Target, a bacterial mRNA interferase: MILRGEVWLADLDPHRGSDAAKQRPVVIVSNDGANAAASRLETGVVTVVPVTSNVARVLPFQVALTPPDSGLRRESKAQAEQVRSIDVGRLGSRLGRLSPTALWQVDEALRLHLAL

Starting nanobody, numbered sequentially along the chain: QVQLQESGGGLVQAGGSLRLSCAASGSISGDNSMTWYRQAPGKQREWVATMFRTGRTKYASSVEGRFTLSRDNAKNTVYLQMNSLKPEDTAVYYCNLPQGGDEYWGQGTQVTVSS

Here is the predicted structure of the unmutated complex.
Amino acid sequence: MILRGEVWLADLDPHRGSDAAKQRPVVIVSNDGANAAASRLETGVVTVVPVTSNVARVLPFQVALTPPDSGLRRESKAQAEQVRSIDVGRLGSRLGRLSPTALWQVDEALRLHLAL
Amino acid sequence: QVQLQESGGGLVQAGGSLRLSCAASGSISGDNSMTWYRQAPGKQREWVATMFRTGRTKYASSVEGRFTLSRDNAKNTVYLQMNSLKPEDTAVYYCNLPQGGDEYWGQGTQVTVSS
Repeated sequence: MILRGEVWLADLDPHRGSDAAKQRPVVIVSNDGANAAASRLETGVVTVVPVTSNVARVLPFQVALTPPDSGLRRESKAQAEQVRSIDVGRLGSRLGRLSPTALWQVDEALRLHLAL
Repeated sequence: QVQLQESGGGLVQAGGSLRLSCAASGSISGDNSMTWYRQAPGKQREWVATMFRTGRTKYASSVEGRFTLSRDNAKNTVYLQMNSLKPEDTAVYYCNLPQGGDEYWGQGTQVTVSS
């Protein structure tokens, strides 16, 4: 089961046969009805916000994430401006779930970036 | 807690085959990817192949076409079938399982390919 606000590893590399492990953390931001359908069919899409450990600059449409707020081991940021759909088959391991506060901040970052 | 145990390594002639196993035990969720890495003496650990939770597989270009992943979910085991082995495949092979913010590694299994 894939739930909104969960943090997963995902293969974001569009190329086949990559020579490096390319899994990055992502936050699931699609609604749970869509997530359930994608998970059951194993061929659907989910919408995700990528996460990076490069936190040198955190822009207004990005969200700083601490380990307690994300379930990740390192300081990171969610990059709402990089929101995208991916095939559910690109999801790897579930790493954790954002705290309610962190998920709210991701929601606000998406609203800001998308002018909603 | 998760424990990983690799097995199936050994000495093989070039052109030969080996099948590695990575058996996972302990508190395992069903939402895991399992990854093989390898490390030759004096080199950095390199990615070999990943089995995603849905069964999708991805391979490093150096092994694609020669190595094949499979999984036995009842045994929580991922297999790496290695065919057409070359001396440059000589390494210690490790399996890796990320789960819940932690990263689990096995102790490794030695693969030696002689010419």

The site centred on the target's Gly92–Leu95 stretch and the strand residues Trp8 and Leu9, with Asp11, Asp13 and Arg73 supplying charge. All three nanobody CDRs and some framework took part. Every structure and binding outcome here was computed, not measured.

## Variant 1: P98K

The binder's CDR3 Pro98 packed on target Leu9 and made a backbone hydrogen bond to Ser93. With P98K, predicted binding went down. No reliable pose emerged; a flexible, charged lysine probably replaced the compact ring poorly.

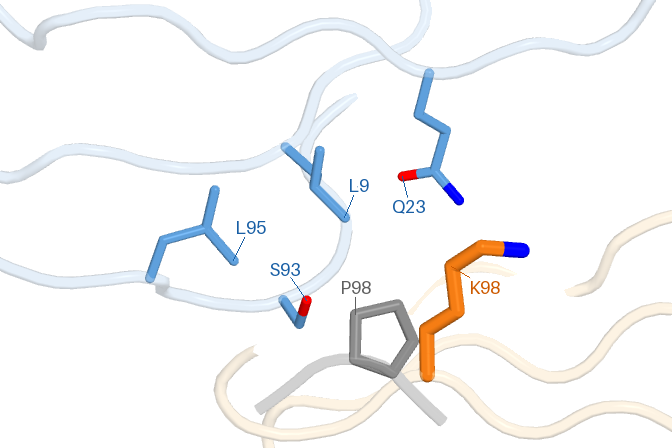
P98K near target Leu9 and Ser93, with the old side chain gray, the new one orange and target residues blue. In every panel, a dashed line is a polar contact in that particular model; the text counts only contacts that most of the models share.

## Variant 2: N32F

Asn32, in CDR1, only grazed target Gly92 and Ser93. The N32F variant lost much of its predicted affinity and could not be placed confidently. Such light contacts explain little, though asparagine may have supported the loop's shape.

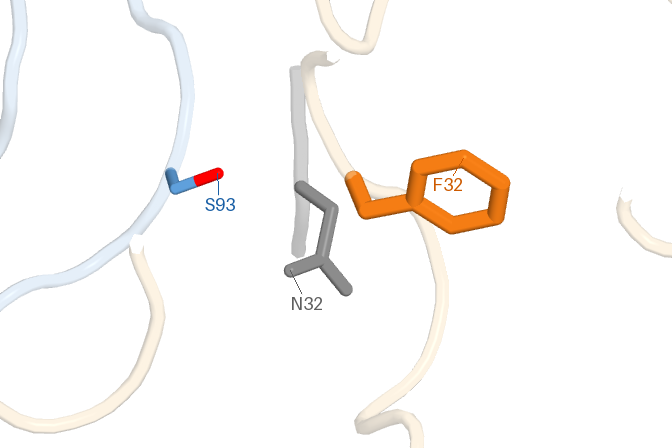
N32F beside target Ser93.

## Variant 3: D31M

CDR1's Asp31 packed on target Trp8 and Arg94, holding the latter by a salt bridge and a backbone hydrogen bond. Calculations indicated that D31M strongly disfavored complex formation. The pose became uncertain, plausibly because methionine could not pair with the arginine's charge.

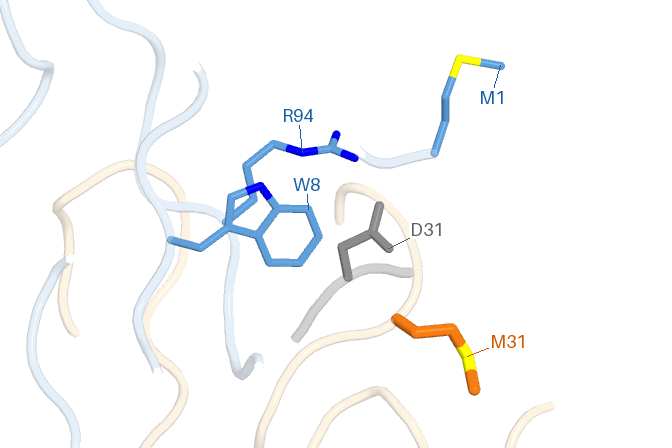
D31M overlaid near target Trp8 and Arg94.

## Variant 4: G101R

Gly101, in CDR3, shared a backbone hydrogen bond with target Leu95. The modelled grip of G101R tightened, making it the current lead. Arg101 packed on target Gly71 and made a backbone hydrogen bond to Arg73, while binder Phe52 and Arg56 gained packing on target Arg90 and Gly89, respectively. Reach, rather than charge pairing, seemed to help.

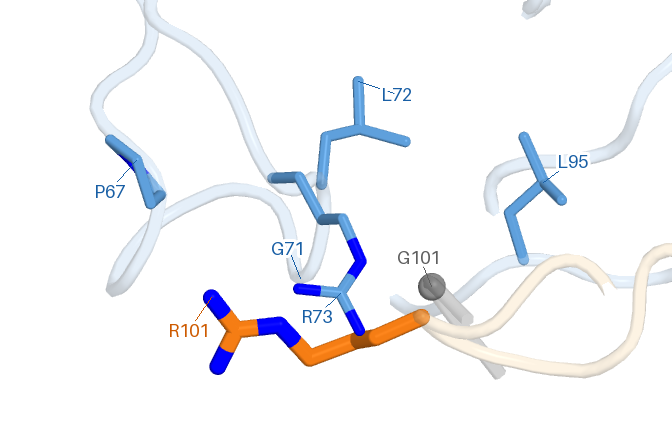
G101R near target Gly71, Arg73 and Leu95.

## Variant 5: G100W

Neighbouring Gly100 bonded backbone to backbone with target Arg94. G100W was flagged for a large predicted affinity loss. No convincing complex formed, suggesting that the loop could not accommodate an indole there.

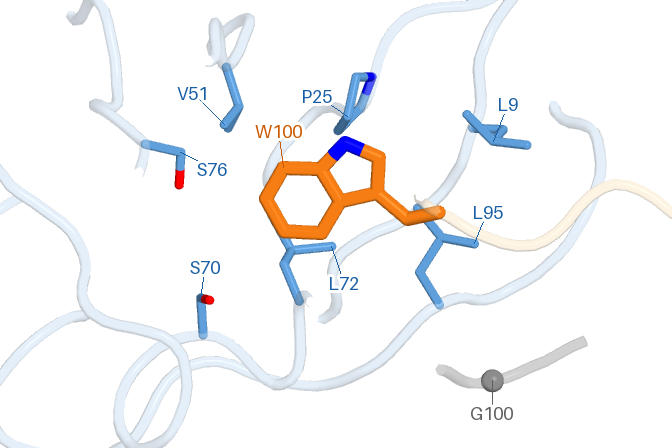
G100W overlaid near target Leu9, Leu72 and Leu95.

## Variant 6: T54Y

CDR2's Thr54 rested against target Gly89. Carrying T54Y, the binder was predicted to bind far better, and it became the current lead, with Arg101 retained. Tyr54 packed on target Ile2, Ser39, Glu42 and Val88 and hydrogen-bonded to Ser39. Binder Phe52 also gained packing on target Leu91, where binder Arg53 traded packing for a backbone hydrogen bond. The ring apparently covered a partly hydrophobic patch beyond threonine's reach.

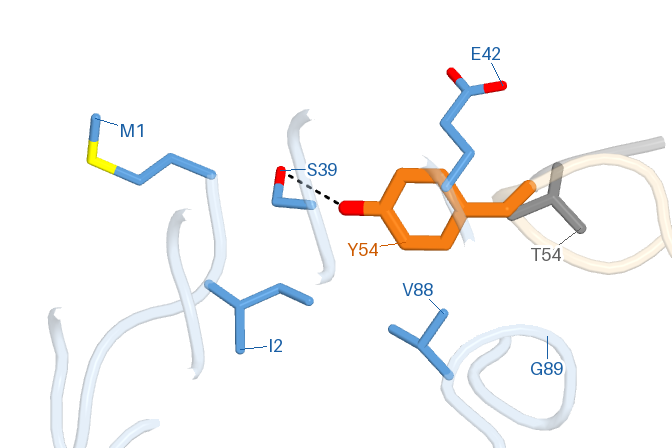
T54Y among target Ile2, Ser39, Glu42 and Val88.

## Variant 7: R56Y

Arg56, in CDR2, salt-bridged target Asp11 and packed on Gly89, but sat near the like-charged Arg90. With R56Y, predicted binding dropped sharply. Tyr56 packed on all three and hydrogen-bonded to Asp11 and Arg90, yet binder Arg53 lost its hold on target Leu91 and Gly92. Losing the charge while unsettling that neighbour may have outweighed the new contacts.

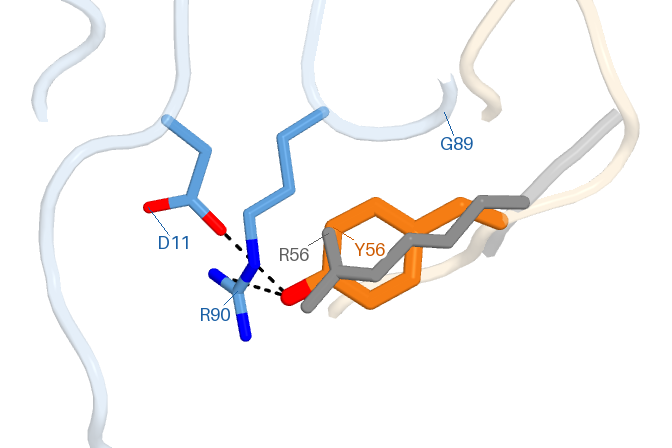
R56Y with target Asp11, Gly89 and Arg90.

## Variant 8: Y54W

Tyr54 covered the target's Ile2–Val88 patch and hydrogen-bonded to Ser39. The Y54W variant kept about the same predicted affinity, so tyrosine stayed. Trp54 added packing on target Trp8 and Leu91, but the Ser39 bond and binder Arg56's salt bridge to Asp11 disappeared. Aromatic coverage seemed to matter more than the hydroxyl.

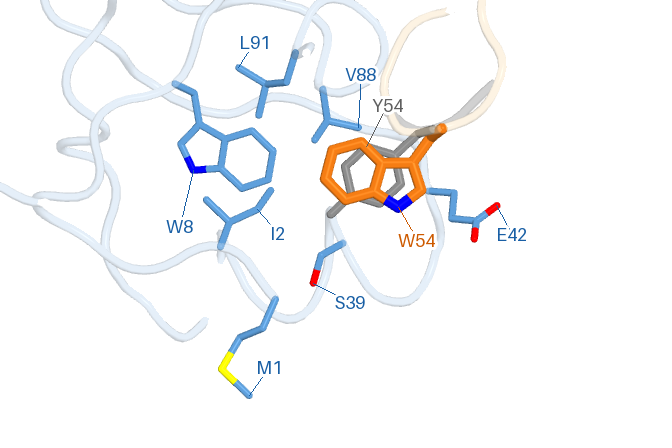
Y54W among target Ile2, Trp8, Ser39, Val88 and Leu91.

## Variant 9: G100S

G100S added a small polar side chain where glycine's backbone met target Arg94. Calculations indicated that it strongly disfavored the complex. Ser100 instead bonded to the backbones of target Gly71 and Leu95, and binder Arg101 lost its Gly71 and Arg73 contacts. Even a small side chain apparently rearranged CDR3.

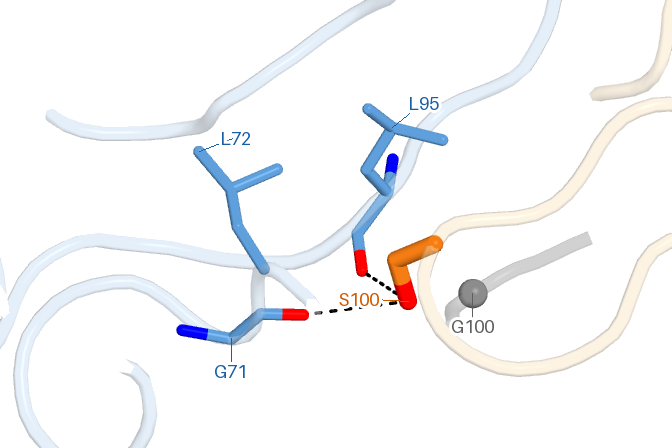
G100S overlaid near target Gly71, Leu72 and Leu95.

## Variant 10: R53Y

CDR2's Arg53 packed on target Trp8 and Gly92 and bonded backbone to backbone with Leu91. The modelled grip of R53Y loosened greatly. Tyr53 kept the Trp8 and Leu91 contacts but lost Gly92, and binder Asp31 came off Trp8. A rigid ring perhaps shared this space less easily than a flexible arginine.

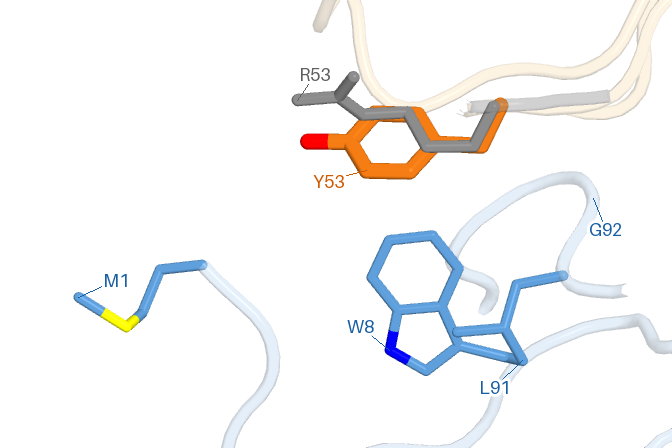
R53Y with target Trp8, Leu91 and Gly92.

## Variant 11: D102E

Asp102, in CDR3, formed a salt bridge with target Arg73. D102E came out as roughly neutral for predicted affinity and was not carried forward. Glu102 kept the bridge, presumably because the arginine could adjust to either length of acid.

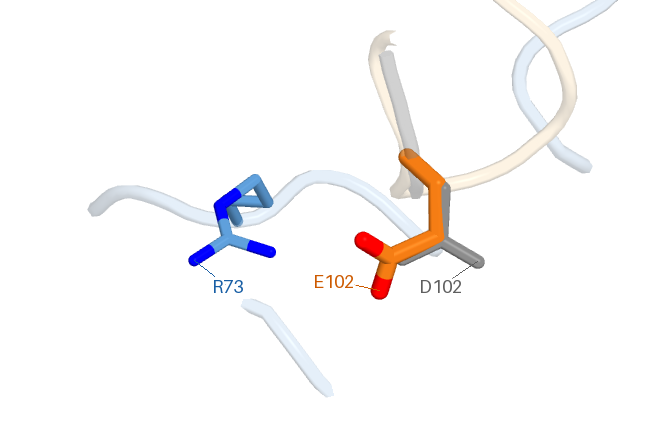
D102E beside target Arg73.

## Variant 12: S33H

CDR1's Ser33 packed on target Gly92 and hydrogen-bonded to Ser93 through side chain and backbone. Carrying S33H, the binder was predicted to bind far worse than the current lead. His33 still engaged both residues and also reached target Leu9 and Gln23. Those contacts did not explain the loss; crowding or the cost of burying a polar ring might.

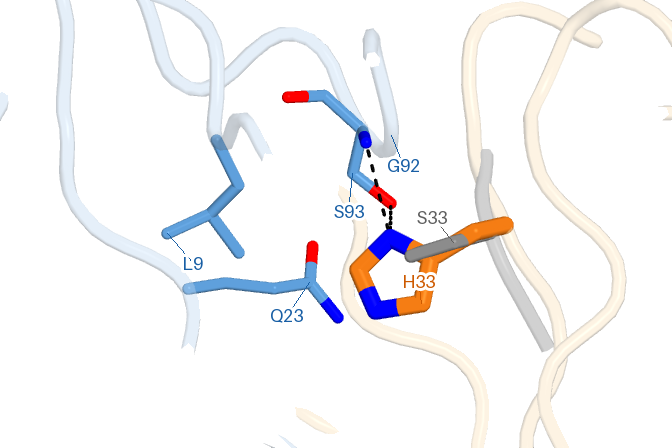
S33H with target Leu9, Gln23, Gly92 and Ser93.

## Variant 13: R101L

Arg101 lay against target Gly71, with a backbone hydrogen bond to Arg73. With R101L, predicted binding fell steeply. Leu101 sat instead against target Pro25, Ser53 and Arg74, while binder Asp31 lost Trp8 and Arg94. The branched hydrophobe seemed to favor a shifted pose that sacrificed the CDR1 anchor.

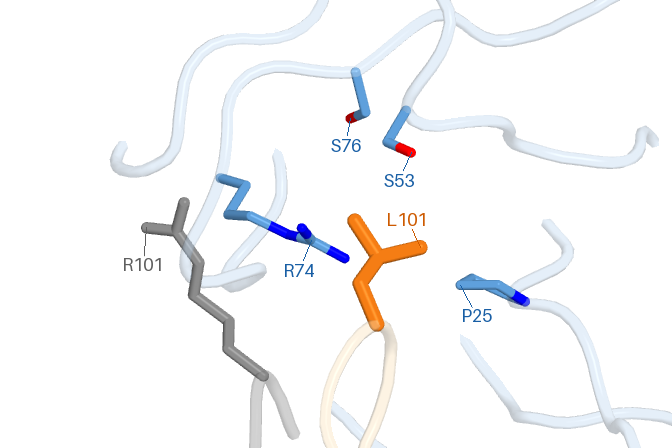
R101L overlaid near target Pro25, Ser53 and Arg74.

## Variant 14: G100L

G100L put an aliphatic side chain at the glycine bonded to target Arg94. This variant lost a great deal of predicted affinity. Leu100 found no lasting partner, and binder Asp31 and Pro98 lost their backbone bonds to target Arg94 and Ser93. The disturbance apparently spread beyond CDR3.

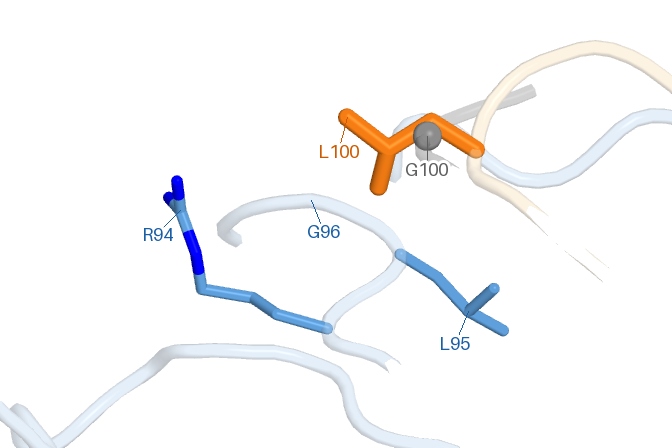
G100L near target Arg94, Leu95 and Gly96.

## Variant 15: G100E

G100E placed an acid at that same glycine beside target Arg94. Calculations indicated that it disfavored complex formation. Glu100 packed on target Leu72 and Arg73 and bonded to the backbones of Arg73 and Arg74. No replacement had shown the Arg94 backbone bond, suggesting that it depended on glycine's small size or flexibility.

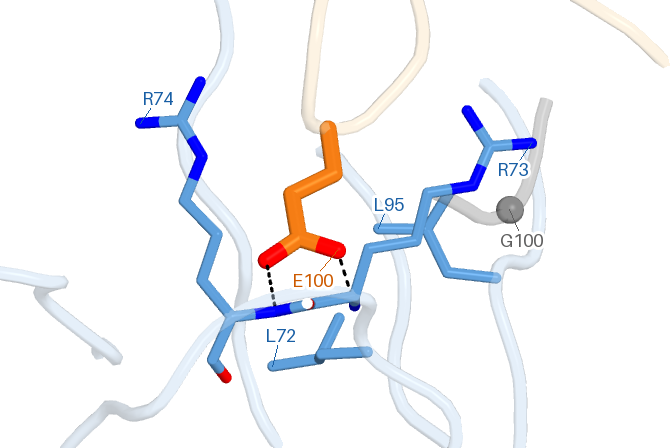
G100E overlaid near target Leu72, Arg73 and Arg74.

## Variant 16: Y59E

CDR2's Tyr59 only brushed target Gly17 and Ser18. The modelled grip of Y59E neither tightened nor loosened appreciably, and the current lead stood. Glu59 made no persistent target contact, consistent with a peripheral position. Binder Arg56 again lost its Asp11 bridge at no evident cost, so that bridge alone probably did not explain R56Y.

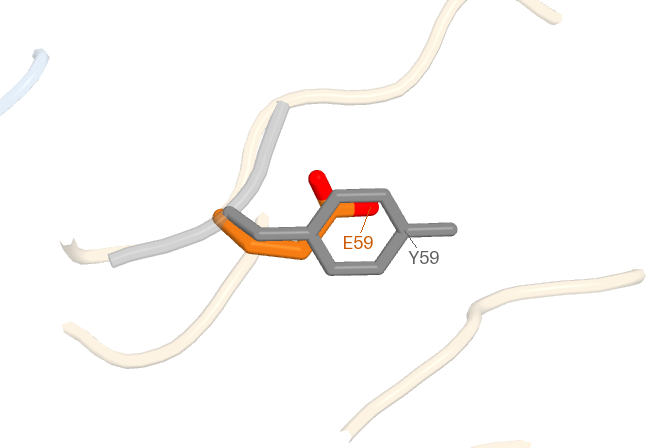
Y59E, with no target residue close enough to draw.

## What this target wanted

The best design combined G101R and T54Y, with a confidently modelled interface and far better predicted binding than the start: QVQLQESGGGLVQAGGSLRLSCAASGSISGDNSMTWYRQAPGKQREWVATMFRYGRTKYASSVEGRFTLSRDNAKNTVYLQMNSLKPEDTAVYYCNLPQGRDEYWGQGTQVTVSS

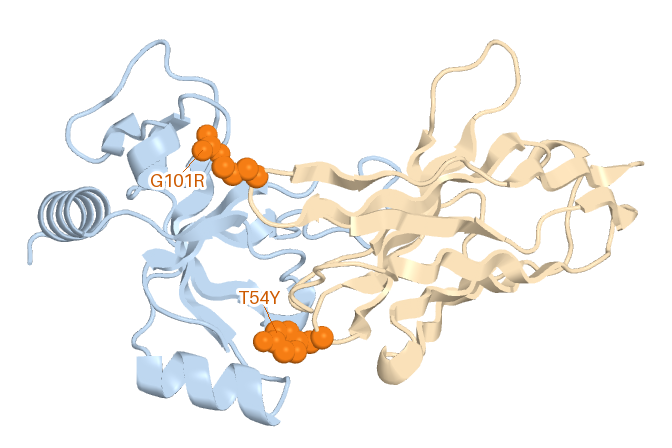
The final complex, with the target pale blue, the binder pale orange and the Tyr54 and Arg101 side chains as orange spheres.

The predictions favored a binder that preserved its hydrogen bonds along target Leu91–Arg94, using a small Ser33, an acidic Asp31, a flexible Arg53, Pro98 and especially Gly100. Beyond that core, they favored tyrosine or tryptophan at binder position 54 over the target's Ile2–Val88 patch, arginine at 101 beside target Gly71, and either acid at 102 facing target Arg73. Binder Arg56 and Lys58 complemented target Asp11 and Asp13, although Lys58, like Phe52 and the framework contacts, went untested.

The predictions argued against any side chain tried at binder position 100, rings at 32, 33, 53 or 56, methionine at 31, lysine at 98 and leucine at 101. Extra contacts appeared to pay only when the existing core stayed comfortably seated.